Substitutions in an antibody Fv modelled against a glutamate--tRNA ligase family protein

Our target is a glutamate--tRNA ligase family protein from Bacilli, possibly just one domain of it, with this sequence: GGEPYTIRMRVPENVTYEFEDLVRGPVTFESKDIGDWVLVKANGIPTYNYAVVLDDHFMEISHVFRGEEHLSNTPKQMMIFDAFGWEYPRFGHMTLIIN

Our starting binder is an antibody Fv: VH: QVQLVQSGAEVKKPGSSVKVSCKASGGTSNLLSMGWVRQAPGQGLEWVGSVIPFVGTENYARKFQGRVTITADKSSNIAYMELTSLRFEDTAVYYCARMFQFFPGRKKRNNKDGETVWGQGTTVTVSS VL: QSALTQPPSASGSPGQSVTISCTGTYNDFGNSNLLSWYQQHAGKVPKLMIFEVSKRGSGVPDRFSGSKSGNTASLTVSGLQAEDEADYYCSSFDITVPISVFGGGTKLTVL

Computed backbone of the complex, before any changes:
Amino acid sequence: GGEPYTIRMRVPENVTYEFEDLVRGPVTFESKDIGDWVLVKANGIPTYNYAVVLDDHFMEISHVFRGEEHLSNTPKQMMIFDAFGWEYPRFGHMTLIIN
Amino acid sequence: QVQLVQSGAEVKKPGSSVKVSCKASGGTSNLLSMGWVRQAPGQGLEWVGSVIPFVGTENYARKFQGRVTITADKSSNIAYMELTSLRFEDTAVYYCARMFQFFPGRKKRNNKDGETVWGQGTTVTVSS
Amino acid sequence: QSALTQPPSASGSPGQSVTISCTGTYNDFGNSNLLSWYQQHAGKVPKLMIFEVSKRGSGVPDRFSGSKSGNTASLTVSGLQAEDEADYYCSSFDITVPISVFGGGTKLTVL
Repeated sequence: GGEPYTIRMRVPENVTYEFEDLVRGPVTFESKDIGDWVLVKANGIPTYNYAVVLDDHFMEISHVFRGEEHLSNTPKQMMIFDAFGWEYPRFGHMTLIIN
Repeated sequence: QVQLVQSGAEVKKPGSSVKVSCKASGGTSNLLSMGWVRQAPGQGLEWVGSVIPFVGTENYARKFQGRVTITADKSSNIAYMELTSLRFEDTAVYYCARMFQFFPGRKKRNNKDGETVWGQGTTVTVSS
Repeated sequence: QSALTQPPSASGSPGQSVTISCTGTYNDFGNSNLLSWYQQHAGKVPKLMIFEVSKRGSGVPDRFSGSKSGNTASLTVSGLQAEDEADYYCSSFDITVPISVFGGGTKLTVL
């Protein structure tokens, strides 16, 4: 194909992603509920979830606390950690309080 | 502990094909991180390719595009590398490996990475 | 083609330090820290010595260290011992392509 192209994550079929969230307790996602997503843009720049995993791994982040709107990003990030054989950080997803 | 055991040596004629197997045992089931590396006699290490976890690119070195197919069978925990249209310069030892530069093998949940290993190598000789 | 450049040989006397360089392009180093060093004794399978630039592999003595600056990675072997005589290869992985490349190898001789 043409020189510029996207790299997409191959979402495994029939896989259950589960983790023990530090705030919410057990959380489960089925791979069938995770839509297609782009890993690397055509310009060669990693997308958000890829960049976050790389940063977290190389900065040796052990705990990730974030707003609950990021909860659905977790299985995408787990896919990337799995692809590299890296250990997951501990995740915690909170309801943000807005004054 | 992880062990990678490869199929035995092969002697092949130019133009034929070879399929090398690599069985992982001893605590890993993640074949997605397996890579293939070869070494011609007296030469350095050369990346061939890996099992493909991404879409939109080939996880094979450019020089092998169109001639190599790398697959994995999760049920048997065996990875395969098939190289077709063999040439004399394909004579080499072919290694499978779980290496960091080849998407290192996933550690078990809550286990440290210490299970990245190389197979014993499979000698492929292309001779007329 | 995009092979990493290593000196073909290096040498040192027992007890000395030797540094082996590995030079690549921006695409080889500027996009990731997935850089490794492998040791291969004659007739043996390669052994991982350093991963992620500076982390030692399992069972690797602390006299082996790695670093990277710009497009050049370095493996330093201090307190040289006869057993360190081997071929050494750097390797990197480009996270945006994704492919691996190897250097051409450096034969380390202990005098």

Residues marked HC or LC belong to the binder's heavy or light chain, and all others belong to the target. Numbering runs sequentially along each chain and follows no antibody scheme. Every structure, and every gain, loss or lack of change, is estimated by computation and has not been measured.

Let's look at the site. On one side are the target's strands, where HC Phe54 rests against Ile7, Met9 and Leu39, and HC Val55 makes a backbone hydrogen bond with Arg8. On the other is a hydrophobic helical surface, where Tyr50, Leu54, Phe58 and Phe84 meet mostly light-chain residues. Nearby, His57 and Glu60 offer polar partners. This starting design is the current lead, and each mutant is compared with whichever design holds that place.

We begin with lysine in place of HC Glu115, in CDR-H3, which is predicted to be deleterious. The glutamate has no consistent contact with the target, and the mutant cannot be placed with confidence, so contacts do not explain the loss. Reversing the charge might disturb the loop itself.

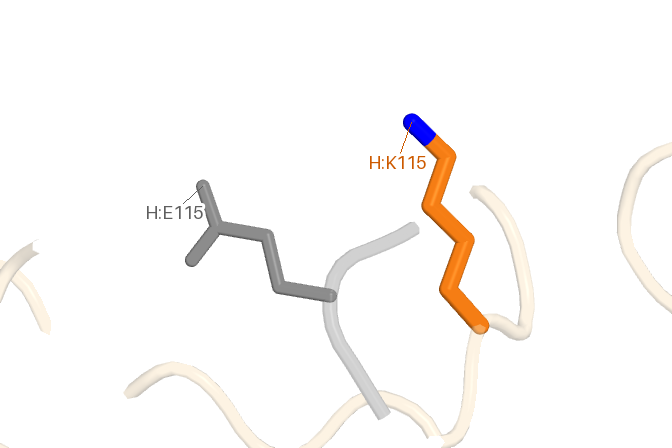
Lysine in place of HC Glu115, overlaid on the earlier pose, with the old side chain gray and the new one orange; target residues, blue in the close-ups, are too distant to appear here. Only one of the repeated predictions is pictured each time, with dashes for its possible hydrogen bonds; the description keeps to bonds found in a majority of the models.

The next mutant combines isoleucine in place of HC Ser33, in CDR-H1, with asparagine in place of LC Val97, in CDR-L3. The pair is predicted to be strongly deleterious. The serine has no stable target contact, and the valine only grazes Tyr5 and Ile7. One position gains bulk and the other polarity, but the resulting pose is unreliable, and we cannot say which substitution is responsible.

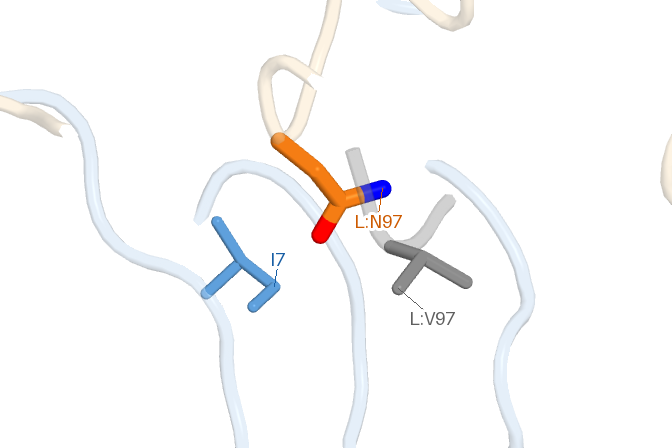
Asparagine in place of LC Val97, overlaid on the earlier pose, with target Ile7.

Now take lysine in place of LC Glu52, in CDR-L2. The prediction here is deleterious. The glutamate hydrogen-bonds to His57 and lies against Phe58, whereas the lysine mutant has no dependable pose. A carboxylate can accept a hydrogen bond from histidine and a charged lysine cannot, which plausibly accounts for the difference.

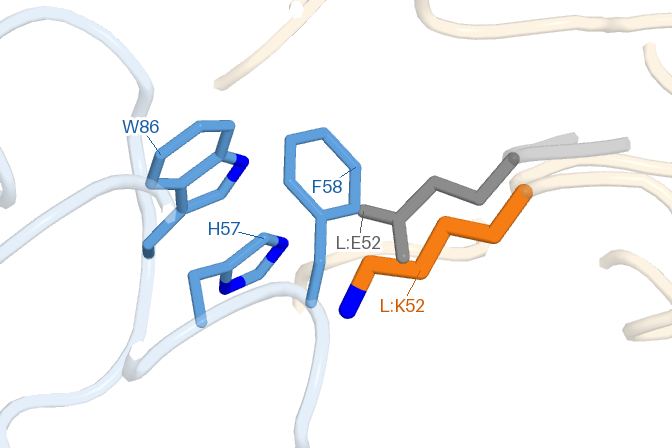
Lysine in place of LC Glu52, with target His57, Phe58 and Trp86.

Phenylalanine in place of HC Val55, in CDR-H2, comes together with lysine in place of HC Phe102, in CDR-H3. This mutant is predicted to be strongly beneficial and becomes the current lead, carrying both substitutions forward. The valine bonded through its backbone to Arg8 and leaned on Arg10, while the new ring packs against Leu39. HC Phe102 had no lasting contact, and the lysine only brushes Gly85.

The whole pose also moves: HC Ser33 gains a hydrogen bond to the backbone of Ala83, and HC Phe103 comes against Glu60. Putting a ring on a hydrophobic surface and removing one that had no partner both make chemical sense, but we cannot divide the credit between them.

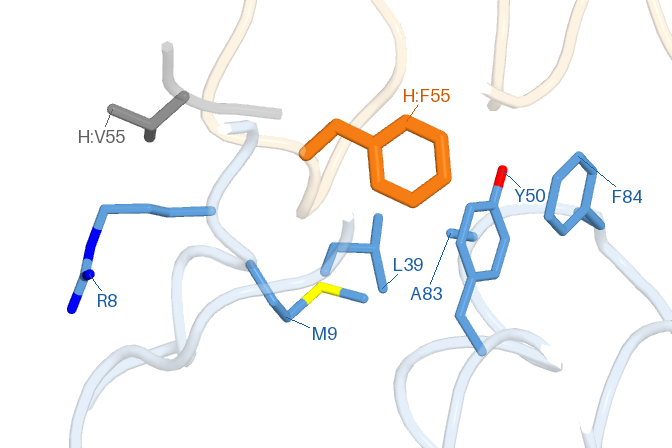
Phenylalanine in place of HC Val55, with the old binder overlaid on the new pose, near target Arg8, Met9, Leu39, Tyr50, Ala83 and Phe84.

Next door, threonine in place of HC Phe54 is predicted to be beneficial, and it joins the current lead. In the shifted pose, the phenylalanine packed on Met9 and Ala83 and made a backbone hydrogen bond with Arg10. Threonine keeps that bond while giving up the ring's packing. Why would less be better? Threonine favors an extended backbone, and it may leave more room for HC Phe55, which in this design touches Met9, Leu39, Ala83 and Phe84.

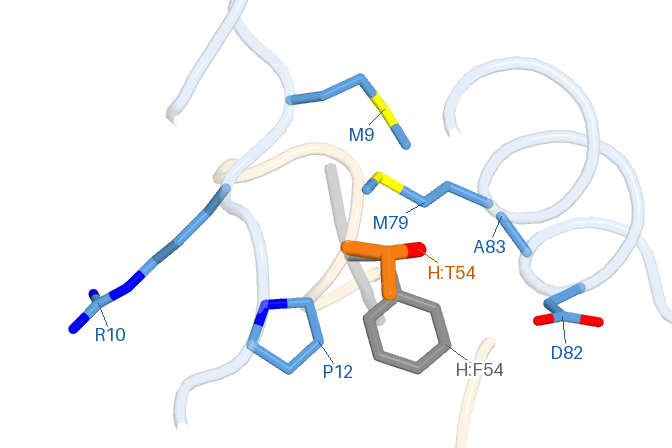
Threonine in place of HC Phe54, with target Met9, Arg10, Pro12, Met79, Asp82 and Ala83.

What about proline in place of both HC Phe103, in CDR-H3, and LC Leu34, in CDR-L1? Together they are predicted to be deleterious. HC Phe103 packs on His57 and Trp86, and its proline retains only His57. LC Leu34 reaches Phe58, Phe84 and Trp86, and its proline retains only Phe58. LC Ser32 also takes over from LC Asn33 against Phe58. Shorter reach over this aromatic surface is a likely cost, as is proline's constraint on the backbone, though neither substitution is tested alone.

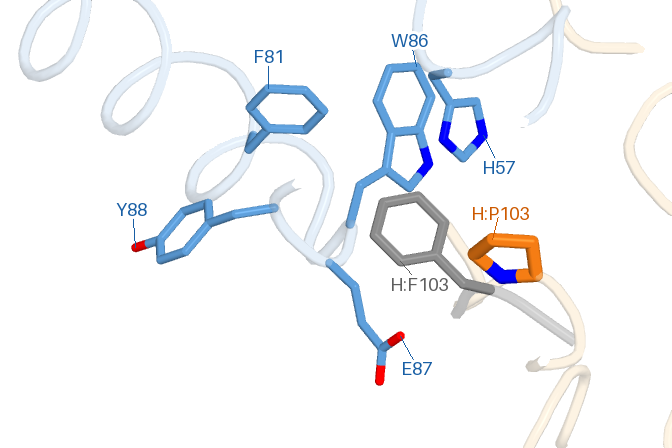
Proline in place of HC Phe103, with target His57, Phe81, Trp86, Glu87 and Tyr88.

For tryptophan in place of HC Phe55, the predicted effect is deleterious. The indole keeps the phenylalanine's contacts with Met9, Leu39, Ala83 and Phe84, and adds Tyr50, so the contacts alone do not account for the result. Perhaps the larger ring crowds the pocket, or buries its NH without a partner.

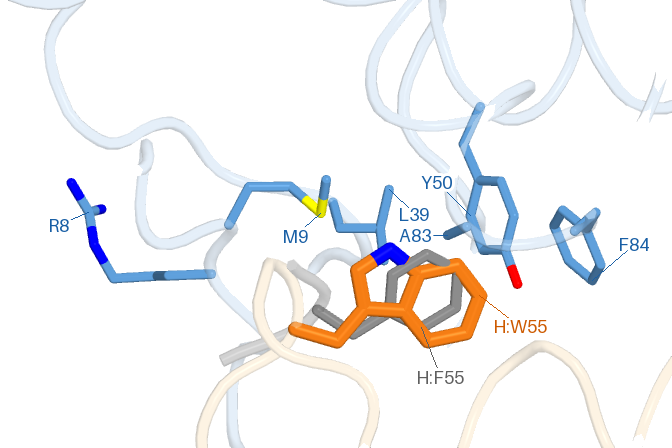
Tryptophan in place of HC Phe55, with target Arg8, Met9, Leu39, Tyr50, Ala83 and Phe84.

Over in CDR-L3, leucine in place of LC Ile95 is predicted to be deleterious. Both residues hydrogen-bond through the backbone to Tyr50 and touch Leu54. The leucine, however, trades packing on Tyr50 for Phe58 and Phe84. Since the two are isomers, the preference presumably concerns shape: isoleucine branches closer to the backbone and may hold the loop better.

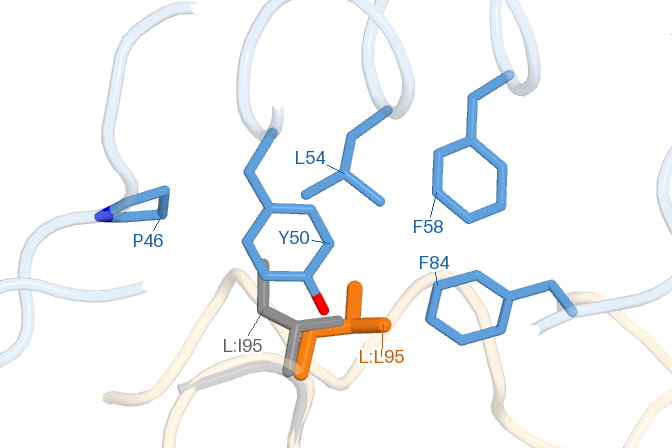
Leucine in place of LC Ile95, with target Pro46, Tyr50, Leu54, Phe58 and Phe84.

Arginine in place of HC Gly105, in CDR-H3, paired with phenylalanine in place of LC Leu34, is predicted to be neutral, so the current lead stands. The glycine hardly reaches Glu60. The arginine hydrogen-bonds to the backbones of Asp56, Ile61 and Glu87, bonds to Glu87 through its own backbone too, and packs on His57, Phe81 and Pro89. The phenylalanine adds Leu54 to the leucine's aromatic partners. Meanwhile, HC Phe103 loses His57, and HC Arg106 comes up against Arg90, a like charge. These costs may cancel the added contacts.

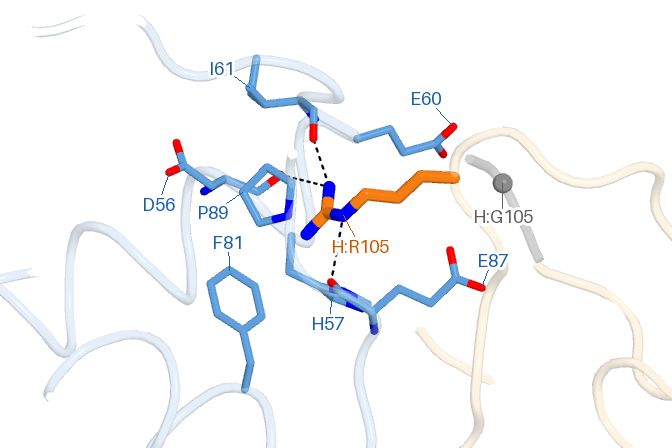
Arginine in place of HC Gly105, with the old binder overlaid on the new pose, near target Asp56, His57, Glu60, Ile61, Phe81, Glu87 and Pro89.

Here is tryptophan in place of HC Phe55 again, now with isoleucine in place of LC Phe93, in CDR-L3. The combination is predicted to be strongly deleterious. In the current lead both phenylalanines pack against Phe84, while the mutant yields no trustworthy pose. Tryptophan alone costs less, which suggests that removing the light-chain ring adds to the damage.

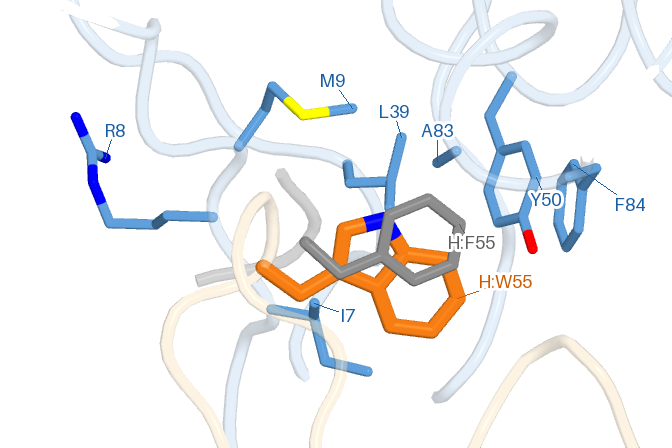
Tryptophan in place of HC Phe55, with target Ile7, Arg8, Met9, Leu39, Tyr50, Ala83 and Phe84.

With histidine in place of HC Arg106, in CDR-H3, the prediction is neutral, and we keep the arginine. It hydrogen-bonds to the backbones of Ile61 and Glu87, whereas histidine simply rests on Ser62, and HC Phe55 loses touch with Ala83. The arginine's bonds seem to contribute little, perhaps because water can satisfy the same groups.

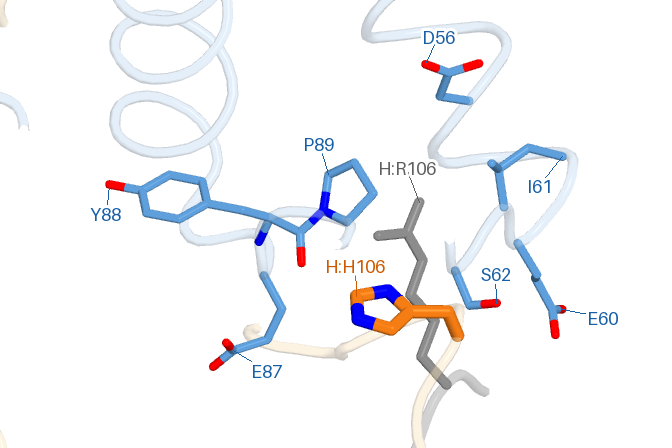
Histidine in place of HC Arg106, with target Asp56, Glu60, Ile61, Ser62, Glu87, Tyr88 and Pro89.

Another mutant has proline in place of HC Phe55 and valine in place of LC Phe93. It is predicted to be strongly deleterious. Both rings that meet Phe84 are gone, including the one that also covers Met9, Leu39 and Ala83, and no convincing pose emerges. The smaller side chains probably leave that surface poorly filled, although their separate effects are unknown.

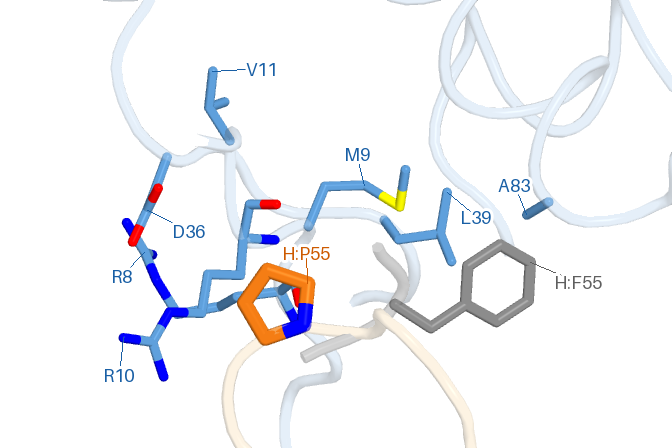
Proline in place of HC Phe55, overlaid on the earlier pose, with target Arg8, Met9, Arg10, Val11, Asp36, Leu39 and Ala83.

Threonine in place of LC Val97 is predicted to be beneficial and is carried into the current lead. The valine skims Ile7, the threonine skims Tyr5 and Ile7, and HC Phe103 loses its contact with His57. None of this explains the gain. Threonine may suit a partly exposed position by adding a hydroxyl while keeping valine's branched shape, which the earlier asparagine lacks.

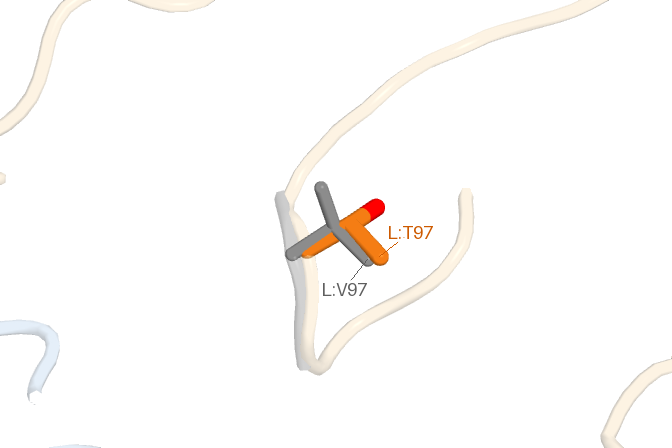
Threonine in place of LC Val97, with no target residue near enough to be drawn.

On this background we revisit leucine in place of LC Ile95, and it is again predicted to be deleterious. This time it preserves the backbone bond to Tyr50 and the packing on Tyr50 and Leu54, and it adds Phe84. Lost packing on Tyr50 therefore cannot explain both results, leaving side-chain shape or loop conformation as the better guess.

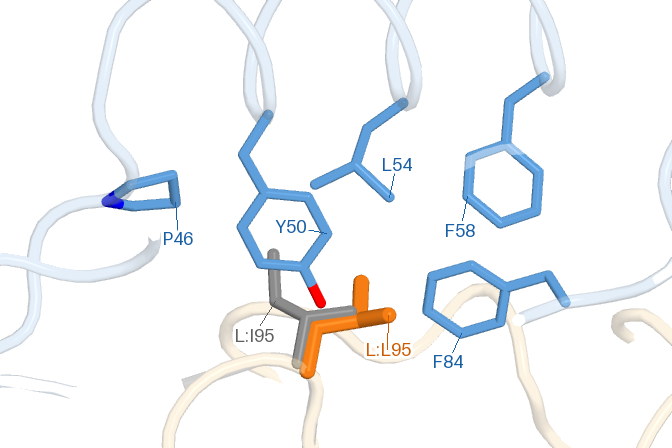
Leucine in place of LC Ile95, alongside target Pro46, Tyr50, Leu54, Phe58 and Phe84.

Further along CDR-L3, phenylalanine in place of LC Pro98 is predicted to be strongly deleterious. The ring packs on Ile7, which proline scarcely reaches, and LC Glu52 gains a hydrogen bond to Trp86. But the heavy chain loses its hold at several points: HC Ser33 on the Ala83 backbone, HC Thr54 on Pro12, and HC Gly56 on the Arg8 backbone. The added bulk, or the loss of proline's rigidity, may push the heavy chain out of position.

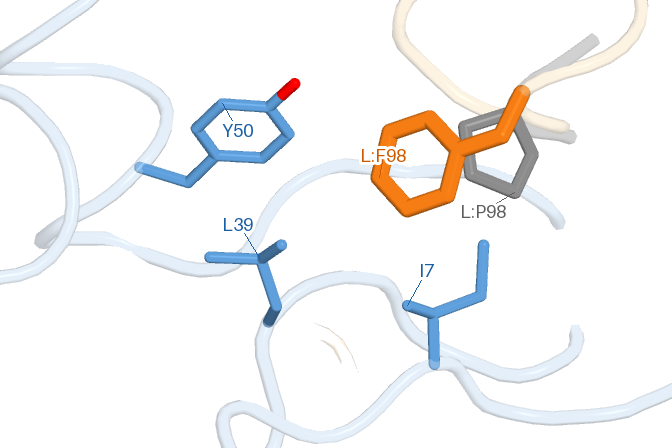
Phenylalanine in place of LC Pro98, with target Ile7, Leu39 and Tyr50.

The best design overall thus carries HC Thr54, HC Phe55, HC Lys102 and LC Thr97. It is predicted to be a large improvement on the start, with moderate confidence in the modelled interface. Its sequence is: VH: QVQLVQSGAEVKKPGSSVKVSCKASGGTSNLLSMGWVRQAPGQGLEWVGSVIPTFGTENYARKFQGRVTITADKSSNIAYMELTSLRFEDTAVYYCARMFQKFPGRKKRNNKDGETVWGQGTTVTVSS VL: QSALTQPPSASGSPGQSVTISCTGTYNDFGNSNLLSWYQQHAGKVPKLMIFEVSKRGSGVPDRFSGSKSGNTASLTVSGLQAEDEADYYCSSFDITTPISVFGGGTKLTVL

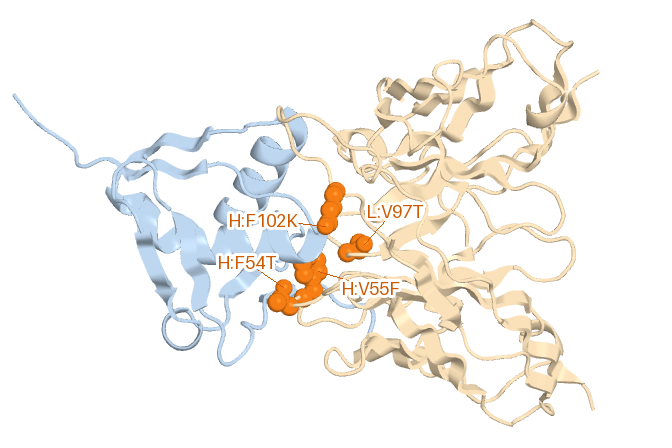
The final complex, with the target pale blue, the binder pale orange and the side chains that differ from the start as orange spheres.

So what does this target want? Along its strand edge, the predictions favor backbone pairing, from HC Gly56 to Arg8 and from HC Thr54 to Arg10, with threonine preferred to phenylalanine at the latter. Between those binder residues they favor phenylalanine at HC 55, covering Met9, Leu39, Ala83 and Phe84. On the helical surface they favor keeping hydrophobic side chains: LC Ile95 against Tyr50 and Leu54, LC Phe93 against Phe84, and LC Leu34 against Phe58, Phe84 and Trp86, though the last two were only changed in pairs. At the polar rim, LC Glu52 suits His57, and LC Lys55 makes an untested salt bridge with Glu60. Threonine is preferred to valine at LC 97.

The predictions argue against tryptophan at HC 55, leucine at LC 95, phenylalanine at LC 98, lysine at LC 52 or HC 115, and the paired prolines at HC 103 and LC 34. Extra contacts from larger side chains repeatedly bring no gain, and the models favor those that fit the hydrophobic surface while leaving the backbone hydrogen bonds in place.